How do you hold on to a surface crowded with arginines? Their charged tips favor water or a carboxylate, while their stems can lie against nonpolar groups. The site here, on a bacterial methylated-DNA--[protein]-cysteine S-methyltransferase, mixes them with histidines, an asparagine and small hydrophobic patches, so a binder has several kinds of chemistry to satisfy at once.

The target sequence is: MDFAKIVLEHVSKIPCGKVLTYKELASATGRPRAYRAVGNALHHNPRPLEVPCHRVIKSDGRVGGYIYGSKKKIGLLRQEGIKIEHGRIRNFTK

The starting design, an 88-residue minibinder, is: SKEEEEALSLFYMYFQLYAQAKLDELEKMVKEGKDPRPLAREFAEALDIFLEFAKKNPPPPDAVSEDEREDQERFYEEARELAKKLAQ

Predicted structure:
């Protein structure tokens, strides 16, 4: 199946300090409406320390879930210079 | 086990893909004036089986946030209601 592979390949290219949304990744697979499946694909990540799934967030700027928990995800994003308040990236625009 | 958790995650991913594809197909059939009932019945039956399975085999507890879980539950309930309506 190519869906999960395509998702993880795009995630692997997200630079430090940048993010993509679940909807952007779904669009990249050619299935823009299947953004809910993106989360399951990210959870299936075989290399969680090498593939930066923490850089994938929701379209409204909320951080979302993470294989190691939302607290860890927020910490990693902050270390990369992303400003987060109340679980949401400040001044986030799509 | 880890292998069982991975298989469950893959199953949920594949079912999300299947369900979204069926909704898109039903929407297209309705727009084109085609009879949605055979497909809608098939989808409604699949959703009933899936939801019973999901109650007994919940996804890993930290895989999604609470609002993501609520959104997924709403998606499936709305899909089931639509499929049953179109199957009539």
């Amino acid at each position: 199946m190519d869906f999960a592979k395509i998702v993880l390949e795009h995630v692997s290219k997200i630079p430090c300090g940048k993010v993509l949304t679940y909807k952007e990744l779904a669009s990249a697979t050619g299935r823009p409406r299947a953004y809910r499946a993106v989360g399951n694909a990210l959870h299936h990540n075989p290399r969680p320390l090498e593939v930066p799934c923490h850089r994938v967030i929701k379209s409204d700027g909320r951080v979302g879930g993470y294989i190691y928990g939302s607290k860890k995800k927020i910490g990693l994003l902050r270390q990369e210079g992303i400003k987060i308040e109340h679980g949401r990236i400040r001044n986030f625009t799509k | 086990s880890k292998e069982e958790e991975e298989a469950l995650s893959l199953f949920y991913m594949y079912f999300q893909l299947y369900a979204q594809a069926k909704l898109d197909e039903l929407e297209k059939m309705v727009k084109e004036g085609k009879d949605p009932r055979p497909l809608a019945r098939e989808f409604a039956e699949a959703l009933d089986i899936f939801l019973e399975f999901a109650k007994k085999n919940p996804p890993p507890p930290d895989a999604v946030s609470e609002d993501e879980r609520e959104d997924q539950e709403r998606f499936y309930e709305e899909a089931r209601e639509l499929a049953k309506k179109l199957a009539q």

All structures and binding effects described here are computed, not measured.

At the start, the binder's first helix runs along the target from H44, past A37, to R33. A binder loop sits by the target's H43, and the third helix faces its R36, K58 and R62. At each step, a script mutates the best design so far, which we call the template. Mutation positions always refer to the binder.

We begin with L to N at position 10 and F to K at position 75. Predicted association is strongly disfavored relative to the template. L10 packs against the target's H44 and F75 against its R36, but the variant has no reliable pose. Both mutations give up nonpolar surface, and lysine brings a positive charge toward an arginine. Either could be responsible, and neither is kept.

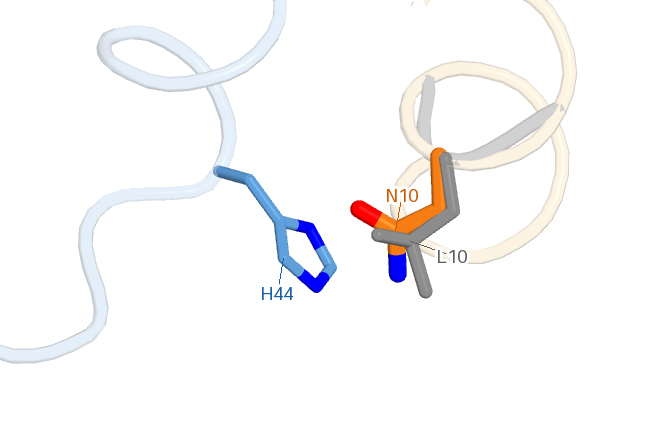
L to N at position 10 near the target's H44, overlaid on the template's pose, with the old side chain gray, the new one orange and target residues blue. Each close-up shows one of several predicted models, with close polar atoms joined by dashes; some don't hold up in repeat predictions, and the text doesn't count them.

Next come E to K at position 27 and D to T at position 71. The predicted verdict is heavily destabilizing. In the template, E27 forms a salt bridge with the target's R33 and D71 with its R36. With one charge reversed and the other removed, no convincing complex emerges. Poorer charge matching is the likely cause, and both mutations are dropped.

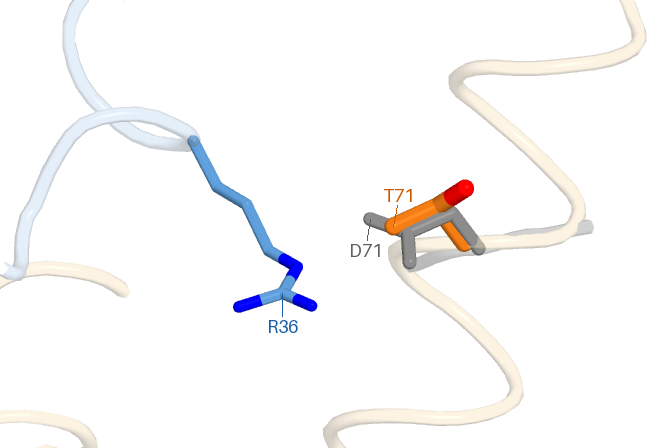
D to T at position 71, overlaid on the template's pose beside the target's R36.

With Q to L at position 16, predicted binding improves. Leucine rests on the same target residues as glutamine, R36 and A37, and an arginine stem and an alanine methyl plausibly suit a nonpolar partner better. Elsewhere, the binder's Q20 reaches A34, and the backbone at D62 and A63 hydrogen bonds to H43, while M13 leaves the target's F3 and E68 leaves its G64. The L16 design becomes the template.

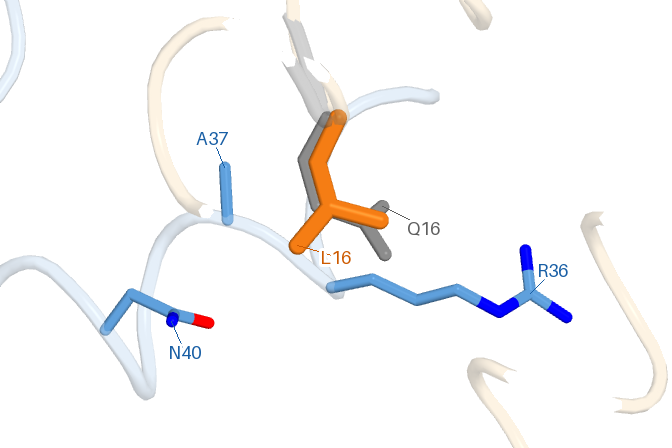
Q to L at position 16, with the target's R36, A37 and N40.

For the binder carrying S to N at position 9, modelled association is favored over the template. Serine touches and hydrogen bonds to the target's H44. Asparagine instead hydrogen bonds to both the backbone and side chain of N40, and packs against N40 and H43. Its longer reach and an amide that can both donate and accept probably explain the gain. The binder's M13 also recovers F3, and its Q72 bonds to the backbone of R36. N9 is carried forward.

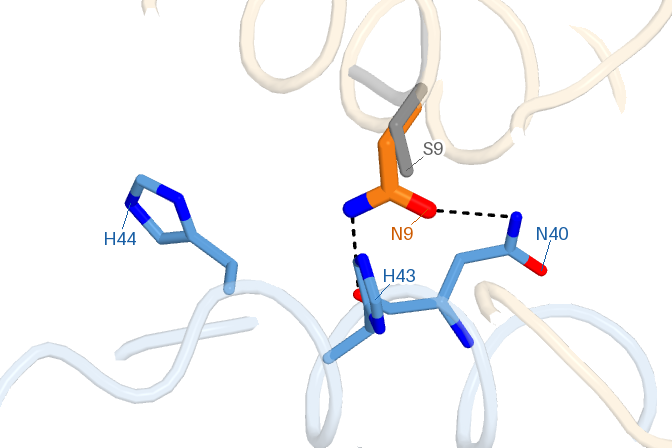
S to N at position 9, with the target's N40, H43 and H44.

The following step, D to H at position 62, is predicted to be neutral. Both residues hydrogen bond to the target's H43 through their own backbone, which may be why the swap matters so little. The template keeps D62.

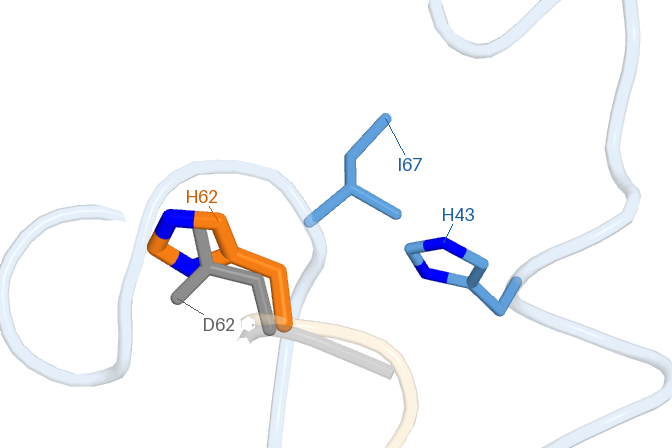
D to H at position 62, with the target's H43 and I67.

With L to K at position 17 and D to E at position 24, computed binding deteriorates sharply. The template's L17 nestles against the target's F3, R31 and A37, with a backbone hydrogen bond to R31, and D24 pairs with R33. The variant finds no dependable pose. A positive charge in a largely hydrophobic spot beside an arginine looks like the harsher change, but this step cannot separate the two. Both are discarded.

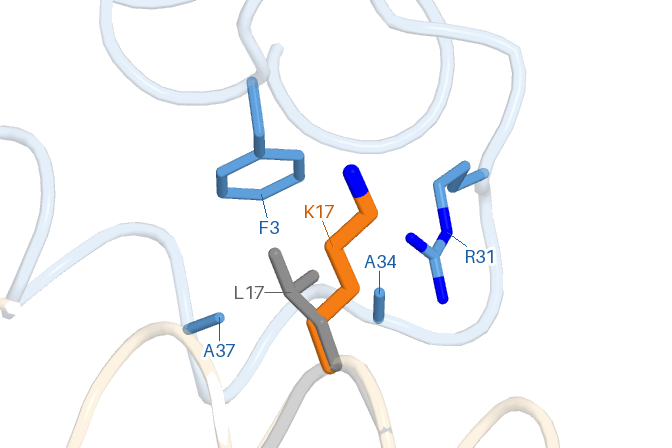
L to K at position 17, overlaid on the template's pose among the target's F3, R31, A34 and A37.

Now take A to Q at position 21 and Q to E at position 72. Predicted association falls far below the template's. A21 only grazes the target's R31, whereas Q72 hydrogen bonds to N40 and the backbone of R36. The new complex cannot be placed with confidence. Glutamate cannot donate hydrogen bonds as glutamine does, and a larger residue at 21 might crowd R31. The template stands.

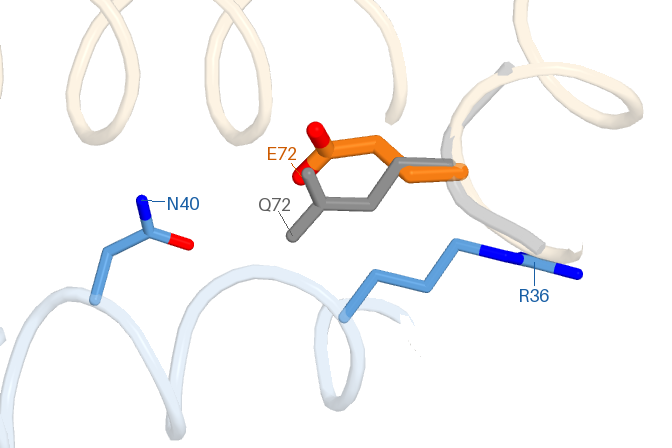
Q to E at position 72, overlaid on the template's pose with the target's R36 and N40.

For L to D at position 17 with A to Y at position 63, the computed verdict is strongly destabilizing. The template packs L17 against the target's F3, R31 and A37, and A63 against H43; the variant's pose is uncertain. Charges of both signs at 17 have now accompanied a large loss, which suggests a need for hydrophobic packing, though each came with a second mutation. Here the bulky tyrosine could also contribute. Neither is retained.

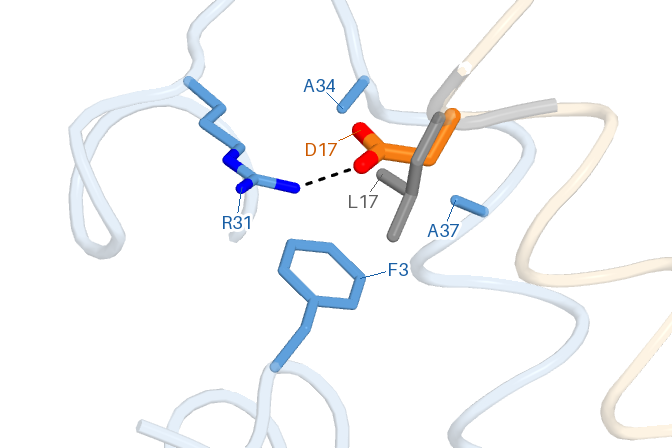
L to D at position 17, with the target's F3, R31, A34 and A37.

With E to Q at position 27, predicted binding deteriorates badly. Glutamine has nearly the shape of glutamate but cannot make its salt bridge to the target's R33, and no reliable pose remains. Since this mutation comes alone, it is good evidence that the charge matters. E27 stays.

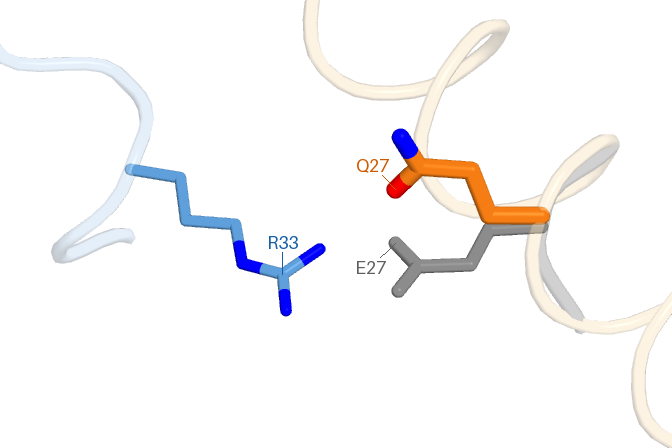
E to Q at position 27, overlaid on the template's pose beside the target's R33.

For the binder carrying Q to S at position 20 and D to I at position 71, modelled association is heavily disfavored. Q20 lies against the target's R33, while the shorter serine touches A34 instead. Isoleucine still packs on R36 but lacks aspartate's salt bridge. New contacts from the binder's D24 to R33 and V64 to N40 apparently do not compensate. Either mutation could carry the cost, and both are set aside.

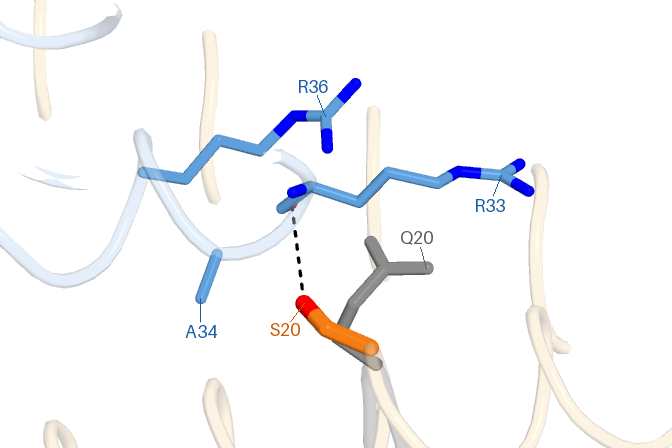
Q to S at position 20, with the target's R33, A34 and R36.

Then come E to S at position 27 and D to M at position 67. The prediction is severely destabilizing. Serine gives up the salt bridge to the target's R33 and makes no lasting contact. Methionine leans on R62, where aspartate pairs with both K58 and R62. Hydrogen bonds from the binder's Y14 to the target's D2, and from E68 to Y22, also disappear. Losing the charge at 27 may be enough to explain this, leaving D67's share unclear. The template is unchanged.

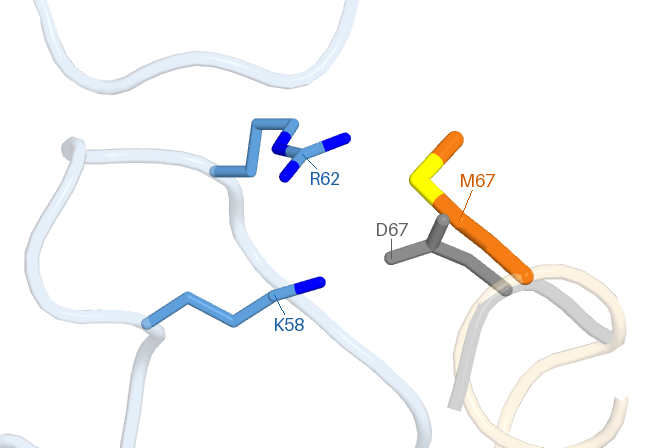
D to M at position 67, with the target's K58 and R62.

With F to M at position 75, computed binding deteriorates steeply. Phenylalanine lies against the target's R36, and the methionine variant has no trustworthy pose. Hydrophobicity alone seems insufficient: a flat aromatic ring may offer the arginine a better surface than a flexible chain, or may better support the binder's own helix packing. F75 remains.

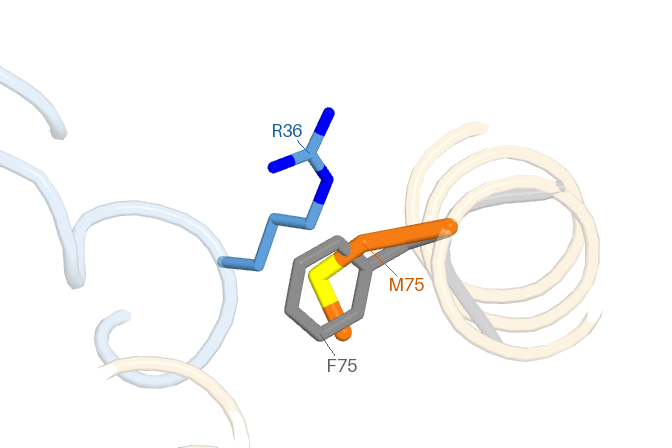
F to M at position 75, overlaid on the template's pose beside the target's R36.

For D to Q at position 24, predicted association is strongly disfavored. D24 forms a salt bridge with the target's R33, and with the neutral amide the complex is no longer confidently placed. As at 27, negative charge near this arginine appears important, although the side chain also grows longer here. The mutation is not kept.

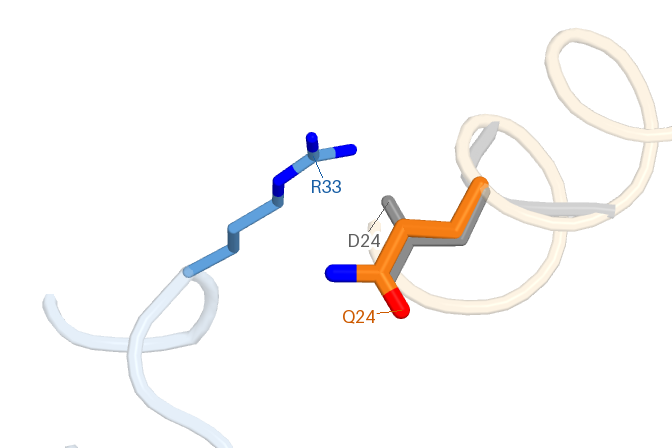
D to Q at position 24, overlaid on the template's pose beside the target's R33.

The next step combines D to E at position 24 and D to I at position 62. The predicted verdict is stabilizing. E24 packs against the target's R33 in place of D24's salt bridge, but keeps a negative charge nearby, which glutamine does not. I62 trades a backbone hydrogen bond to H43 for packing against it. The binder's M13 loses F3 and L17 loses R31. Nonpolar contact with the histidine could explain the gain, but neither mutation can be credited alone. Both enter the template, and this tolerance of E24 points to K17 as the likelier problem in their earlier pairing.

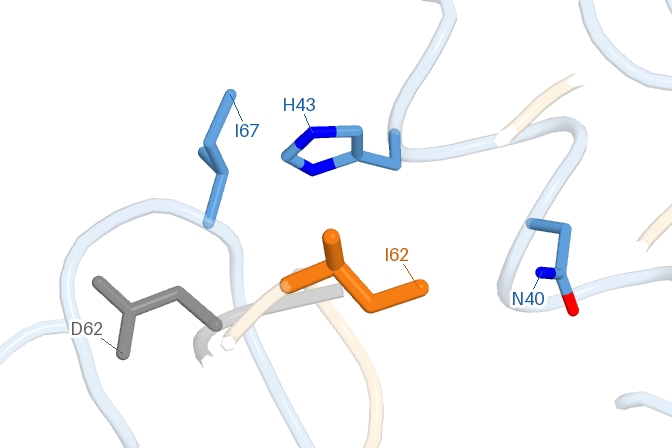
D to I at position 62, with the target's N40, H43 and I67.

With A to S at position 63, predicted binding holds steady. Both small residues sit against the target's H43, so the hydroxyl seems to add little. The binder's D71 loses its packing on R36 without evident cost. The template keeps A63.

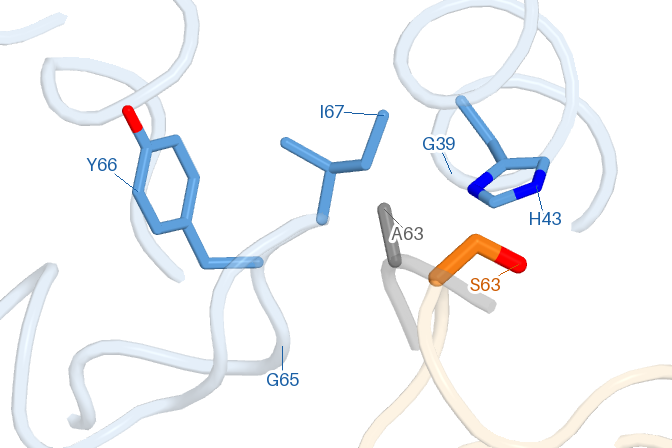
A to S at position 63, with the target's G39, H43, G65, Y66 and I67.

For the binder carrying L to M at position 10 and V to H at position 64, modelled association is on par with the template. Methionine takes over leucine's contact with the target's H44. Valine only brushes N40, whereas histidine hydrogen bonds to Y22 and packs against Y22, L42, C53 and Y66. The binder's N9 gains a backbone bond to N40, and M13 reaches F3 and A37. However, E68 loses its bond to the backbone of G65, and D71 loses both packing and salt bridge with R36. Gains and losses may cancel, and neither mutation is adopted.

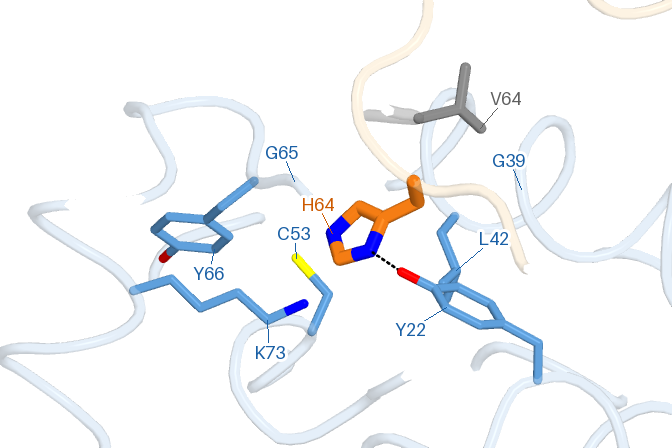
V to H at position 64, with target residues including Y22, L42, C53 and Y66.

For L to E at position 16, the computed verdict is strongly destabilizing. Leucine rests on the target's R36 and A37. Glutamate contacts the stretch from R33 to R36 and hydrogen bonds to the backbone of Y35, R36 and A37, but the whole pose shifts. The binder's N9, Y12 and M13 now meet R36, and N9 loses its hold on N40. The carboxylate probably finds partners at the expense of the wider fit. L16 stays.

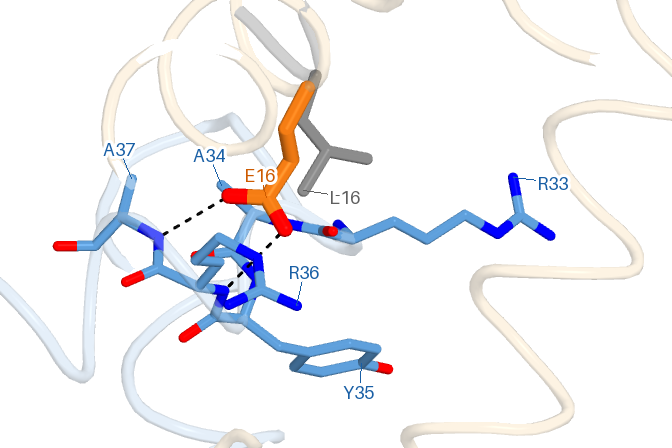
L to E at position 16, with the earlier binder overlaid on the new pose and the target's R33 through A37 drawn.

The best design overall carries S to N at position 9, Q to L at position 16, D to E at position 24 and D to I at position 62. It has a confidently modelled interface and is predicted to bind far better than the starting design.

Its sequence is: SKEEEEALNLFYMYFLLYAQAKLEELEKMVKEGKDPRPLAREFAEALDIFLEFAKKNPPPPIAVSEDEREDQERFYEEARELAKKLAQ

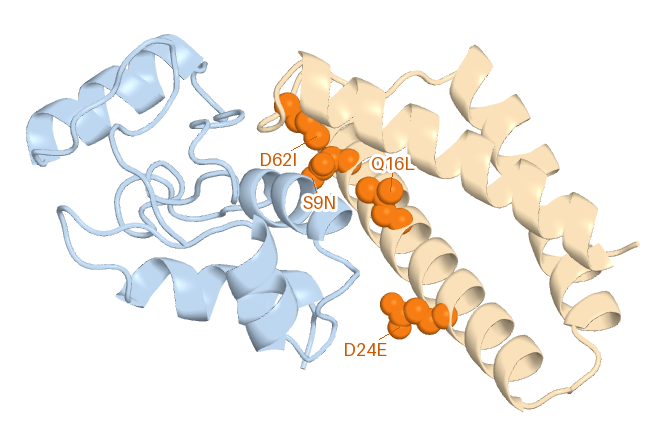
The final complex, with the target pale blue, the binder pale orange and side chains that differ from the start as orange spheres.

So what does this target want? The predictions favor a nonpolar middle on the binder's first helix, with L16 against the target's R36 and A37, L17 against F3 and A37, and M13 alongside. Toward one end, they favor N9 hydrogen bonding to N40, with leucine or possibly methionine at 10 against H44. Toward the other, they favor acids at 24 and 27 beside R33. On the third helix, aromatic F75 against R36 has the clearest support. D67, D71 and Q72 supply salt bridges and hydrogen bonds that look worth preserving, though none is tested alone. The loop by H43 is more forgiving, accepting several side chains at 62 and either alanine or serine at 63.

The predictions argue against neutralizing the acids near R33, replacing the ring at 75 with a flexible chain, or putting charge at 16 and probably 17. Even on this arginine-rich surface, they favor carboxylates only in particular places, with nonpolar packing in between.